Substitutions in an antibody Fv modelled against a Paracoccus HPt domain protein

A glutamate stood out on the helical surface of the target, an HPt domain-containing protein from Paracoccus: in the starting model, both chains of the antibody Fv converged on it. A histidine lay next to it, with leucines to one side and several arginines nearby. All structures were predicted, and changes in binding were judged from those models rather than by experiment.

Target sequence: MEKVAILEVDEEINVDGRRIGEIVAELGETAAQSLLVSALEHLAEAFRQTMRAAEAGDFAQAVSHLDRLSRLAWQVGLVSLAGVAIDVGRCAETGDMAGFAATLARLSRVVNRSLTEIWDHDLDAEE

Starting Fv: VH: QVQLQESGPGLVAPSQSLSITCTVSGFSLDDYFMNWVRQPPGKGLEWLGMILSSGKAHYNSALKSRLSISKDNSKSQVFLKMNSLHTDDTARYYCARYDGDGLLYWGQGTTVTVSS VL: DIVLTQSPASLSASVGETVTITCRASGNILNNLAWYQQKQGKSPQLLVYYADRLEDGVPSRFSGSGSGTQYSLKINSLQPDDFGSYYCQHDLFYPYTFGGGTKLEIK

A model of the two together, with the target as the first chain:
């Protein structure tokens, strides 16, 4: 089993190590690493695009970026992040603006923690 | 209005370098990934590379040693440089904006002919 | 690197026919596949993304399907405007390769 950071905070962060193992089994290690790098780069961008769309009041665009964010998160085993993104999108689609604001704030915290824990660093990811 | 416009040299001699500029409007290069794609006459599309909003770039594996992609956010411009040109590099060169799930906006492309 | 093998390379069909173009990936691309249409002399246009999602403004007679390594673009009831070249591309991990293309010509 590959060593995946398990982030167990109140808000959140749950990485499905079995999902990573499935990706390695299907794609091989080199391709799986390339996938993870690409997915994290695209997750960060989708999150920024979500925030900008929400700030501009363009909720249709925010929902579109949230859908992409959730698919990418799911693909790399960031299950909690995917779930929060789905909740934010649902709030926007149903017109629950108080829920949208609350879940968007939660998404921001979960994204920042996920990217910090997984991306950062060269800390010996047990090379 | 999202717009992309490529400009390049037209005719270039073999062994020289190619520089193409993509000028964009209607969006910020801080928010989107930009791609370069080429198409030789009568042939298919070939992905050359992508520059992320951060400025980091990824390249076609076969061409990586000859390619450089950069950008200038303040000028709304993305640059493609290719060294050591061959006649096989004759193609129409496109820039395109990656819209999260695909290349939604494309420039009209600029033709580069590599010939003596 | 993922290689996309498109077939057929060339296809002749009549207006009103239904055609299917296939794209096979050398490894699982997890539905991260897009389809593009390119009419003669024009830039490519996105038709389908994420294997089966239709881009806004694309006619519903176009549909994408597939998973894993096998993907298809189906065009029902061909119209004169549908003739041209079609390309698949994957876009999950680098490099983002294109298929070799399929030229769809009027019979």
């Amino acid at each position: 089993m590959e060593k995946v950071a398990i982030l167990e905070v109140d808000e959140e962060i749950n990485v499905d190590g079995r999902r990573i193992g499935e990706i390695v089994a299907e794609l091989g290690e080199t391709a799986a690493q390339s996938l993870l790098v690409s997915a994290l780069e695209h997750l960060a961008e989708a999150f920024r695009q979500t925030m900008r769309a929400a700030e501009a009041g363009d909720f249709a665009q925010a929902v579109s970026h949230l859908d992409r964010l959730s698919r990418l998160a799911w693909q790399v085993g960031l299950v909690s992040l995917a779930g929060v993104a789905i909740d934010v999108g649902r709030c926007a689609e149903t017109g629950d603006m108080a829920g949208f604001a609350a879940t968007l704030a939660r998404l921001s915290r979960v994204v920042n923690r996920s990217l910090t824990e997984i991306w950062d660093h060269d800390l010996d990811a047990e090379e | 209005q999202v717009q992309l416009q490529e400009s390049g040299p037209g005719l270039v001699a073999p062994s020289q370098s190619l520089s193409i500029t993509c000028t964009v409007s209607g969006f910020s290069l801080d928010d989107y990934f930009m791609n370069w794609v080429r198409q030789p006459p009568g042939k298919g599309l070939e992905w050359l590379g992508m520059i992320l909003s951060s400025g980091k770039a990824h390249y076609n594996s076969a061409l990586k040693s000859r390619l450089s992609i950069s950008k200038d956010n303040s000028k709304s411009q993305v640059f493609l440089k290719m060294n050591s040109l061959h006649t096989d590099d004759t193609a129409r060169y496109y820039c395109a904006r990656y819209d999260g799930d695909g290349l939604l906006y494309w420039g009209q492309g600029t033709t580069v002919t590599v010939s003596s | 690197d993922i290689v996309l093998t498109q077939s057929p390379a060339s296809l002749s069909a009549s207006v009103g026919e239904t055609v299917t173009i296939t794209c096979r990936a050398s490894g699982n691309i997890l539905n991260n596949l897009a389809w593009y249409q390119q009419k003669q002399g024009k830039s490519p246009q996105l038709l389908v993304y994420y294997a089966d999602r239709l881009e806004d403004g694309v006619p519903s007679r176009f549909s994408g399907s597939g998973s894993g390594t096998q993907y298809s673009l189906k065009i029902n009831s061909l119209q004169p405007d549908d003739f041209g070249s079609y390309y698949c591309q994957h876009d999950l991990f680098y490099p983002y390769t294109f298929g070799g293309g399929t030229k769809l010509e009027i019979k």

Numbering is sequential along each chain. Binder residues are marked HC (heavy chain) or LC (light chain), and unmarked residues, such as the glutamate E41, belong to the target. Each design was made from, and compared with, the best so far, called the working design.

The first design, LC Y94→L, replaced a CDR-L3 tyrosine that lay against S38 and hydrogen-bonded to E41. It was predicted to bind much more weakly and was set aside. No reliable complex emerged, suggesting that leucine could not stand in for the ring and its hydroxyl.

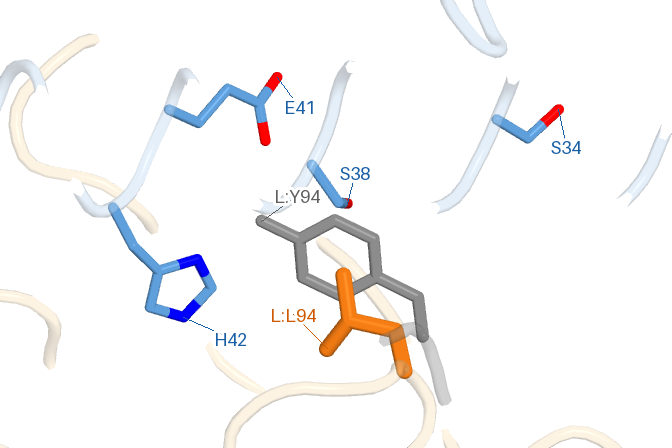
LC Y94→L near S34, S38, E41 and H42, with the old side chain gray, the new one orange and target residues blue. Each close-up shows one of several predicted models, with close polar atoms joined by dashes; a bond that most other predictions lack is treated as absent in the text.

HC K56→I removed a CDR-H2 lysine that formed a salt bridge with E41. Predicted affinity increased, and this became the working design. The isoleucine made no lasting target contact, while the hydrogen bond to Q75 passed from LC Y50 to LC N32. These contacts do not explain the gain, although the salt bridge was evidently dispensable here.

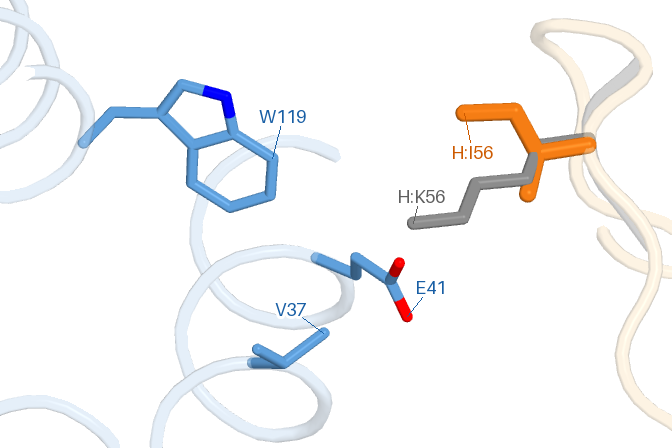
HC K56→I with V37, E41 and W119.

Next came HC F33→W + HC S53→D + HC I56→K + LC L92→I. HC F33, in CDR-H1, had rested on E41, H42 and E45, HC S53 had hydrogen-bonded to E45, HC I56 had no stable partner, and LC L92 had touched L35. The calculation favored the combination, and all its substitutions were carried forward. The tryptophan covered the same residues, the aspartate paired with R48, the lysine regained E41, and the isoleucine kept L35 while bonding to S38 through its backbone. Charge pairing and closer packing may both have helped, but no single substitution could be credited.

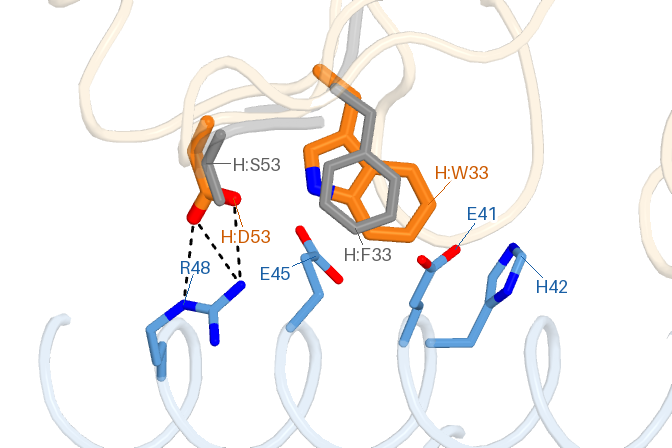
HC F33→W and HC S53→D with E41, H42, E45 and R48.

LC D91→T changed a CDR-L3 aspartate that only grazed H42. Predicted affinity was essentially unchanged, so the aspartate stayed. A new backbone hydrogen bond to H42 may have been offset by the loss of the bond from LC N32 to Q75.

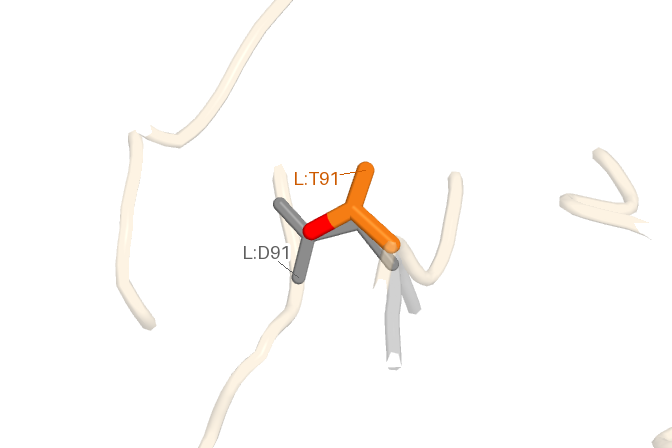
LC D91→T, with no target residue near enough to be drawn.

In HC D31→Y + HC L52→R + HC D53→W + HC G100→K, the original aspartates had paired with R52 and R48, respectively, the leucine had leaned on E41, and the glycine backbone had bonded to R68. The design was far inferior by the score and was dropped. It gave no dependable binding mode. Removing acids that faced arginines while adding a lysine near R68 plausibly spoiled the charge match.

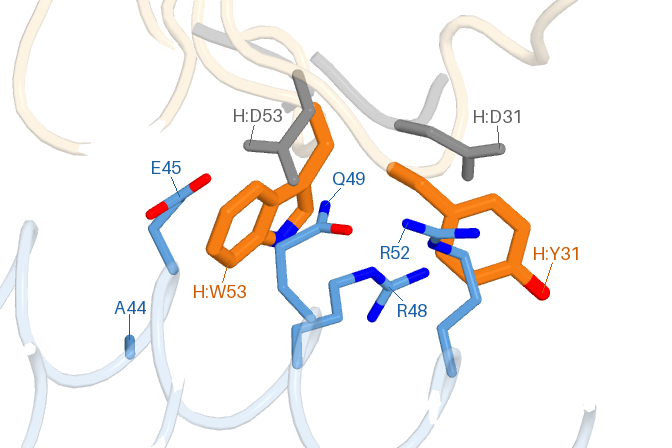
HC D31→Y and HC D53→W with E45, R48, Q49 and R52.

HC W33→F returned the ring over E41, H42 and E45 to its original size. Predicted binding was about the same, and tryptophan was retained. Phenylalanine reached the same residues, so either aromatic ring appeared adequate in this background.

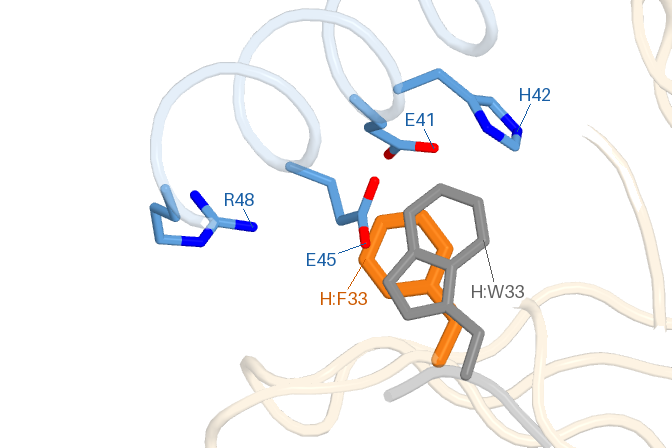
HC W33→F with E41, H42, E45 and R48.

HC W33→L + HC K56→N + LC L30→Q + LC Y50→Q altered that ring, the lysine paired with E41, a CDR-L1 leucine touching L35 and Q75, and a CDR-L2 tyrosine lying on R71 and Q75. Predicted affinity fell sharply, and the design was discarded. The model could not place the Fv with confidence, perhaps because so much aromatic and nonpolar surface was removed at once.

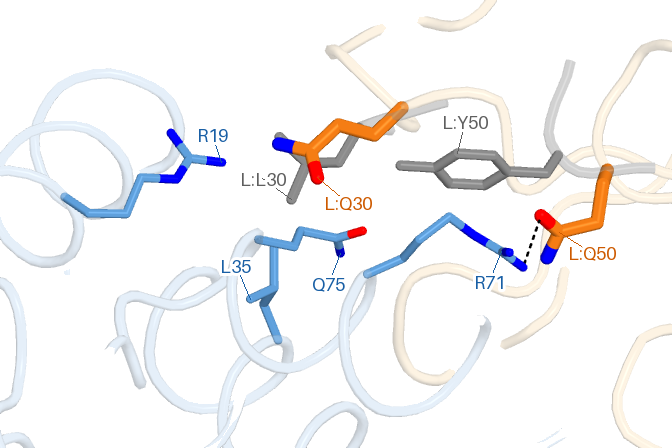
LC L30→Q and LC Y50→Q with R19, L35, R71 and Q75.

HC Y32→N + HC Y98→F + HC G100→Y + LC Y50→N involved, in order, a marginal contact with Q49, CDR-H3 packing on H42, the backbone bond to R68, and the ring on R71 and Q75. The calculation strongly disfavored this set, which was not kept. HC F98 still met H42, HC Y100 reached Q61 and H65, and LC N50 bonded to R68 and R71, but HC D101 lost its salt bridge to R71. The new contacts apparently did not replace the glycine's close fit or the tyrosine's packing, though the individual effects were not separated.

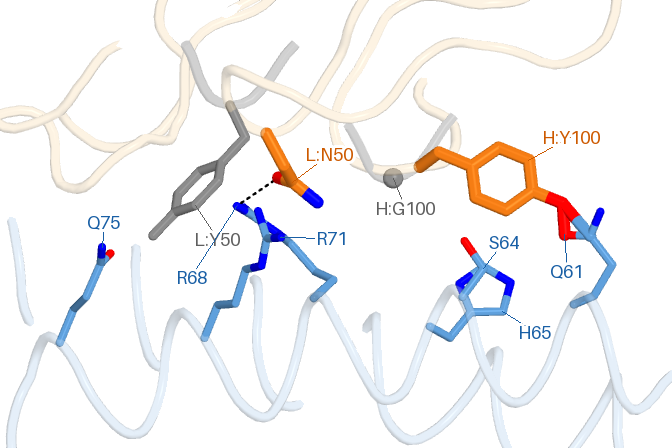
HC G100→Y and LC Y50→N with Q61, H65, R68, R71 and Q75.

HC D31→E lengthened the CDR-H1 acid that paired with R52 and bonded through its backbone to Q49. Predicted affinity hardly moved, and the working design stood. Glutamate lost the Q49 bond but kept the salt bridge, suggesting that either acid could serve R52.

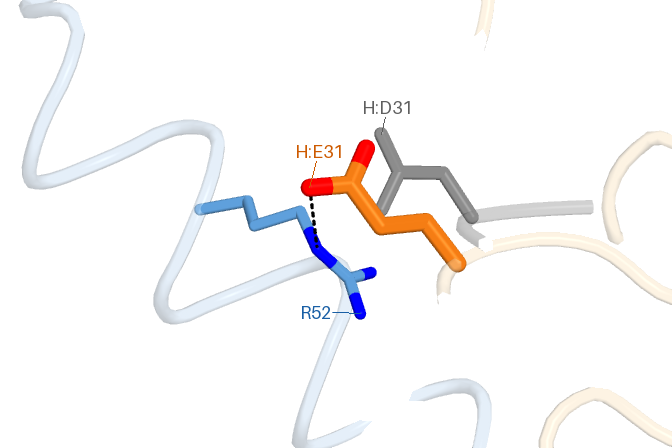
HC D31→E with R52.

LC F93→I exchanged a CDR-L3 ring that sat on L27 and L35. This design was predicted to bind more tightly and became the working design. Isoleucine touched the same leucines, LC N32 traded Q75 for R68, LC Y49 gained a hydrogen bond to S64, and HC D101 released R71. A compact branched side chain may have suited this aliphatic patch and let the light chain settle differently.

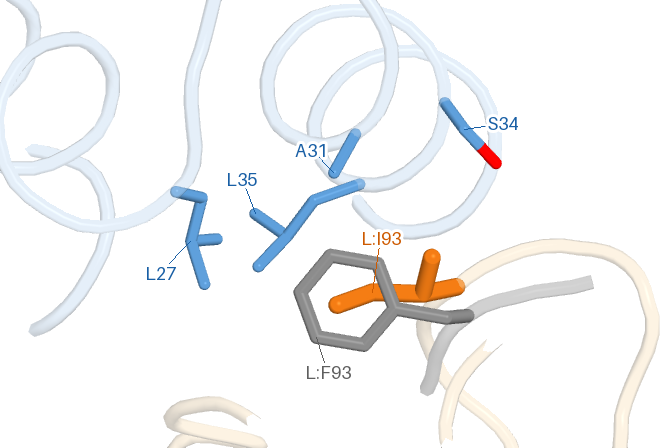
LC F93→I with L27, A31, S34 and L35.

HC W33→F was then repeated in the new background, where tryptophan still covered E41, H42 and E45. This time predicted affinity was lower, and tryptophan again stayed. Phenylalanine no longer reached E41, and LC L30 lost L35. The larger ring thus seemed to matter only where the smaller one could not span the same surface.

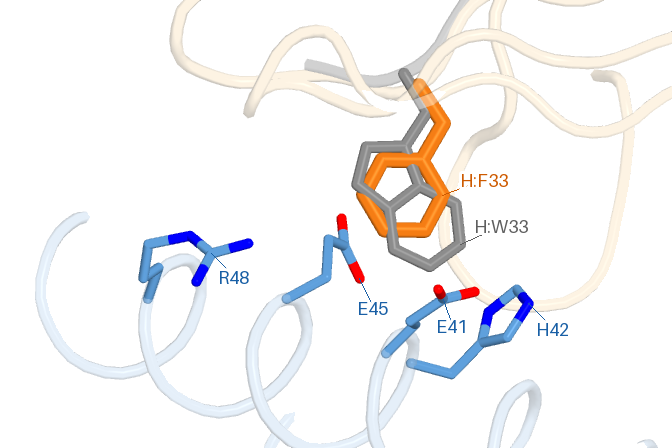
HC W33→F in the LC I93 background, with E41, H42, E45 and R48.

HC L52→F + HC D101→N + LC D52→S + LC Y96→R replaced the leucine on E41, an aspartate skimming S64, H65 and R68, an aspartate paired with R71, and a tyrosine hydrogen-bonded to S38 and H42. Much weaker binding was predicted, and none was adopted. No credible complex formed in the model. Losing acids and adding an arginine probably suited the arginine-rich surface poorly, and the tyrosine's bonds may also have been missed.

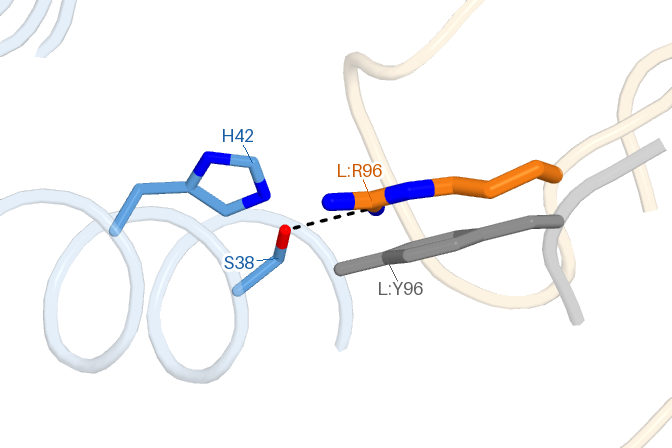
LC Y96→R with S38 and H42.

HC A57→S changed a CDR-H2 residue with no persistent target contact. The calculation was indifferent, and alanine remained. Serine found no partner either, as expected outside the interface.

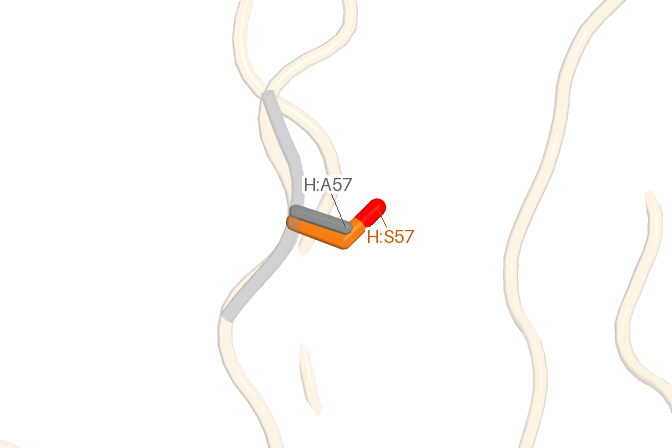
HC A57→S, with no target residue within drawing range.

LC Y94→K revisited the tyrosine on S38 and E41, whose backbone now also bonded to S34. Predicted affinity decreased steeply, so tyrosine was kept. Lysine formed a salt bridge with E41, but HC L52 and HC H58 both lost hold of that glutamate. Together with the leucine result, this suggested that neither charge nor nonpolar bulk could replace a ring that both packs and hydrogen-bonds.

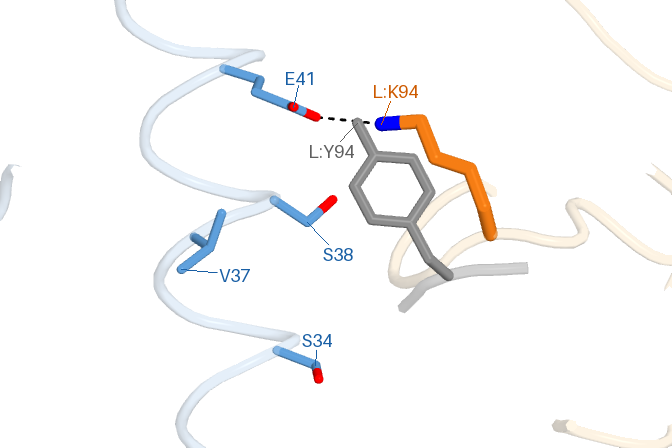
LC Y94→K with S34, V37, S38 and E41.

In HC L52→F + HC D53→R + LC D91→N + LC I93→V, the old residues had respectively touched E41, paired with R48 beside E45, engaged H42 and R68, and packed on L27 and L35. The result was markedly inferior by the score and was not pursued. Phenylalanine stayed on E41, arginine paired with E45 but approached the like charge of R48, asparagine lost R68, and valine no longer reached L27. Any of these may have contributed.

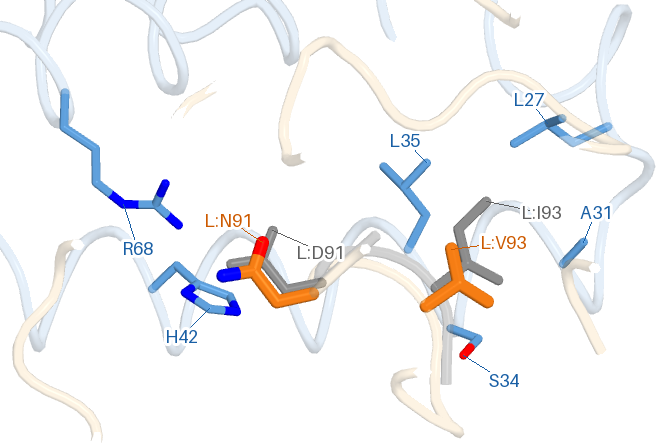
LC I93→V and LC D91→N with L27, L35, H42 and R68.

LC G27→I added a side chain to a CDR-L1 glycine that just brushed target L27. Predicted affinity was far lower, and glycine was retained. The isoleucine packed on target L27, but LC N28 lost its hydrogen bond to E26 and LC L30 left L35. The added bulk, or the loss of glycine's flexibility, probably displaced the loop.

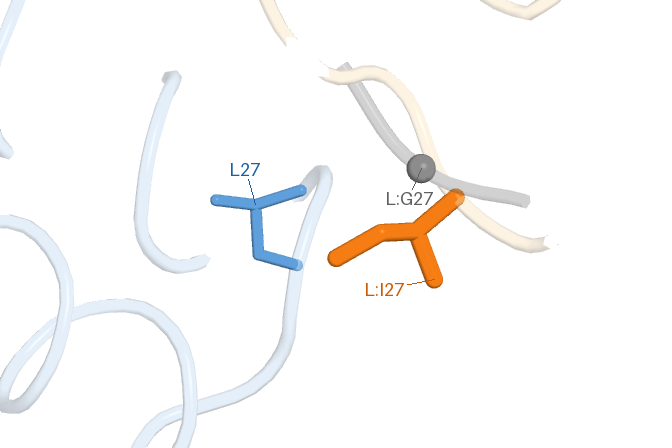
LC G27→I with target L27.

The best design overall carried HC F33→W + HC S53→D + LC L92→I + LC F93→I. It had a confidently modelled interface and was predicted to bind much more tightly than the starting Fv.

Final Fv: VH: QVQLQESGPGLVAPSQSLSITCTVSGFSLDDYWMNWVRQPPGKGLEWLGMILDSGKAHYNSALKSRLSISKDNSKSQVFLKMNSLHTDDTARYYCARYDGDGLLYWGQGTTVTVSS VL: DIVLTQSPASLSASVGETVTITCRASGNILNNLAWYQQKQGKSPQLLVYYADRLEDGVPSRFSGSGSGTQYSLKINSLQPDDFGSYYCQHDIIYPYTFGGGTKLEIK

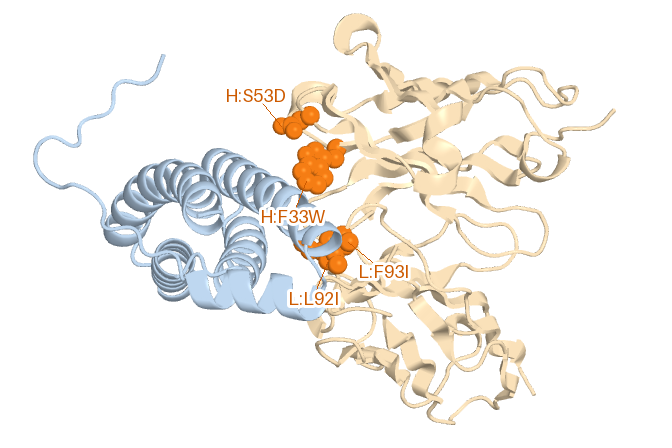
The final complex, with the target pale blue, the binder pale orange and side chains that differ from the start as orange spheres.

For this target, the predictions favored aromatic residues against the central helix: tyrosine at LC 94 for S38 and E41, and tryptophan at HC 33 over E41, H42 and E45, where phenylalanine sufficed in only one of the backgrounds tested. The L27 and L35 patch was better served by isoleucine than phenylalanine at LC 93, with glycine kept at LC 27. Less direct evidence, from combined substitutions, supported LC Y50, LC Y96, LC I92 and HC G100, along with acids facing R52 (HC 31), R48 (HC 53) and R71 (LC 52). The calculation disfavored replacing LC Y94 with leucine or lysine, crowding CDR-L1, and combinations that stripped acids or added positive charge opposite the arginines, and a new contact was a poor trade when neighboring ones were lost.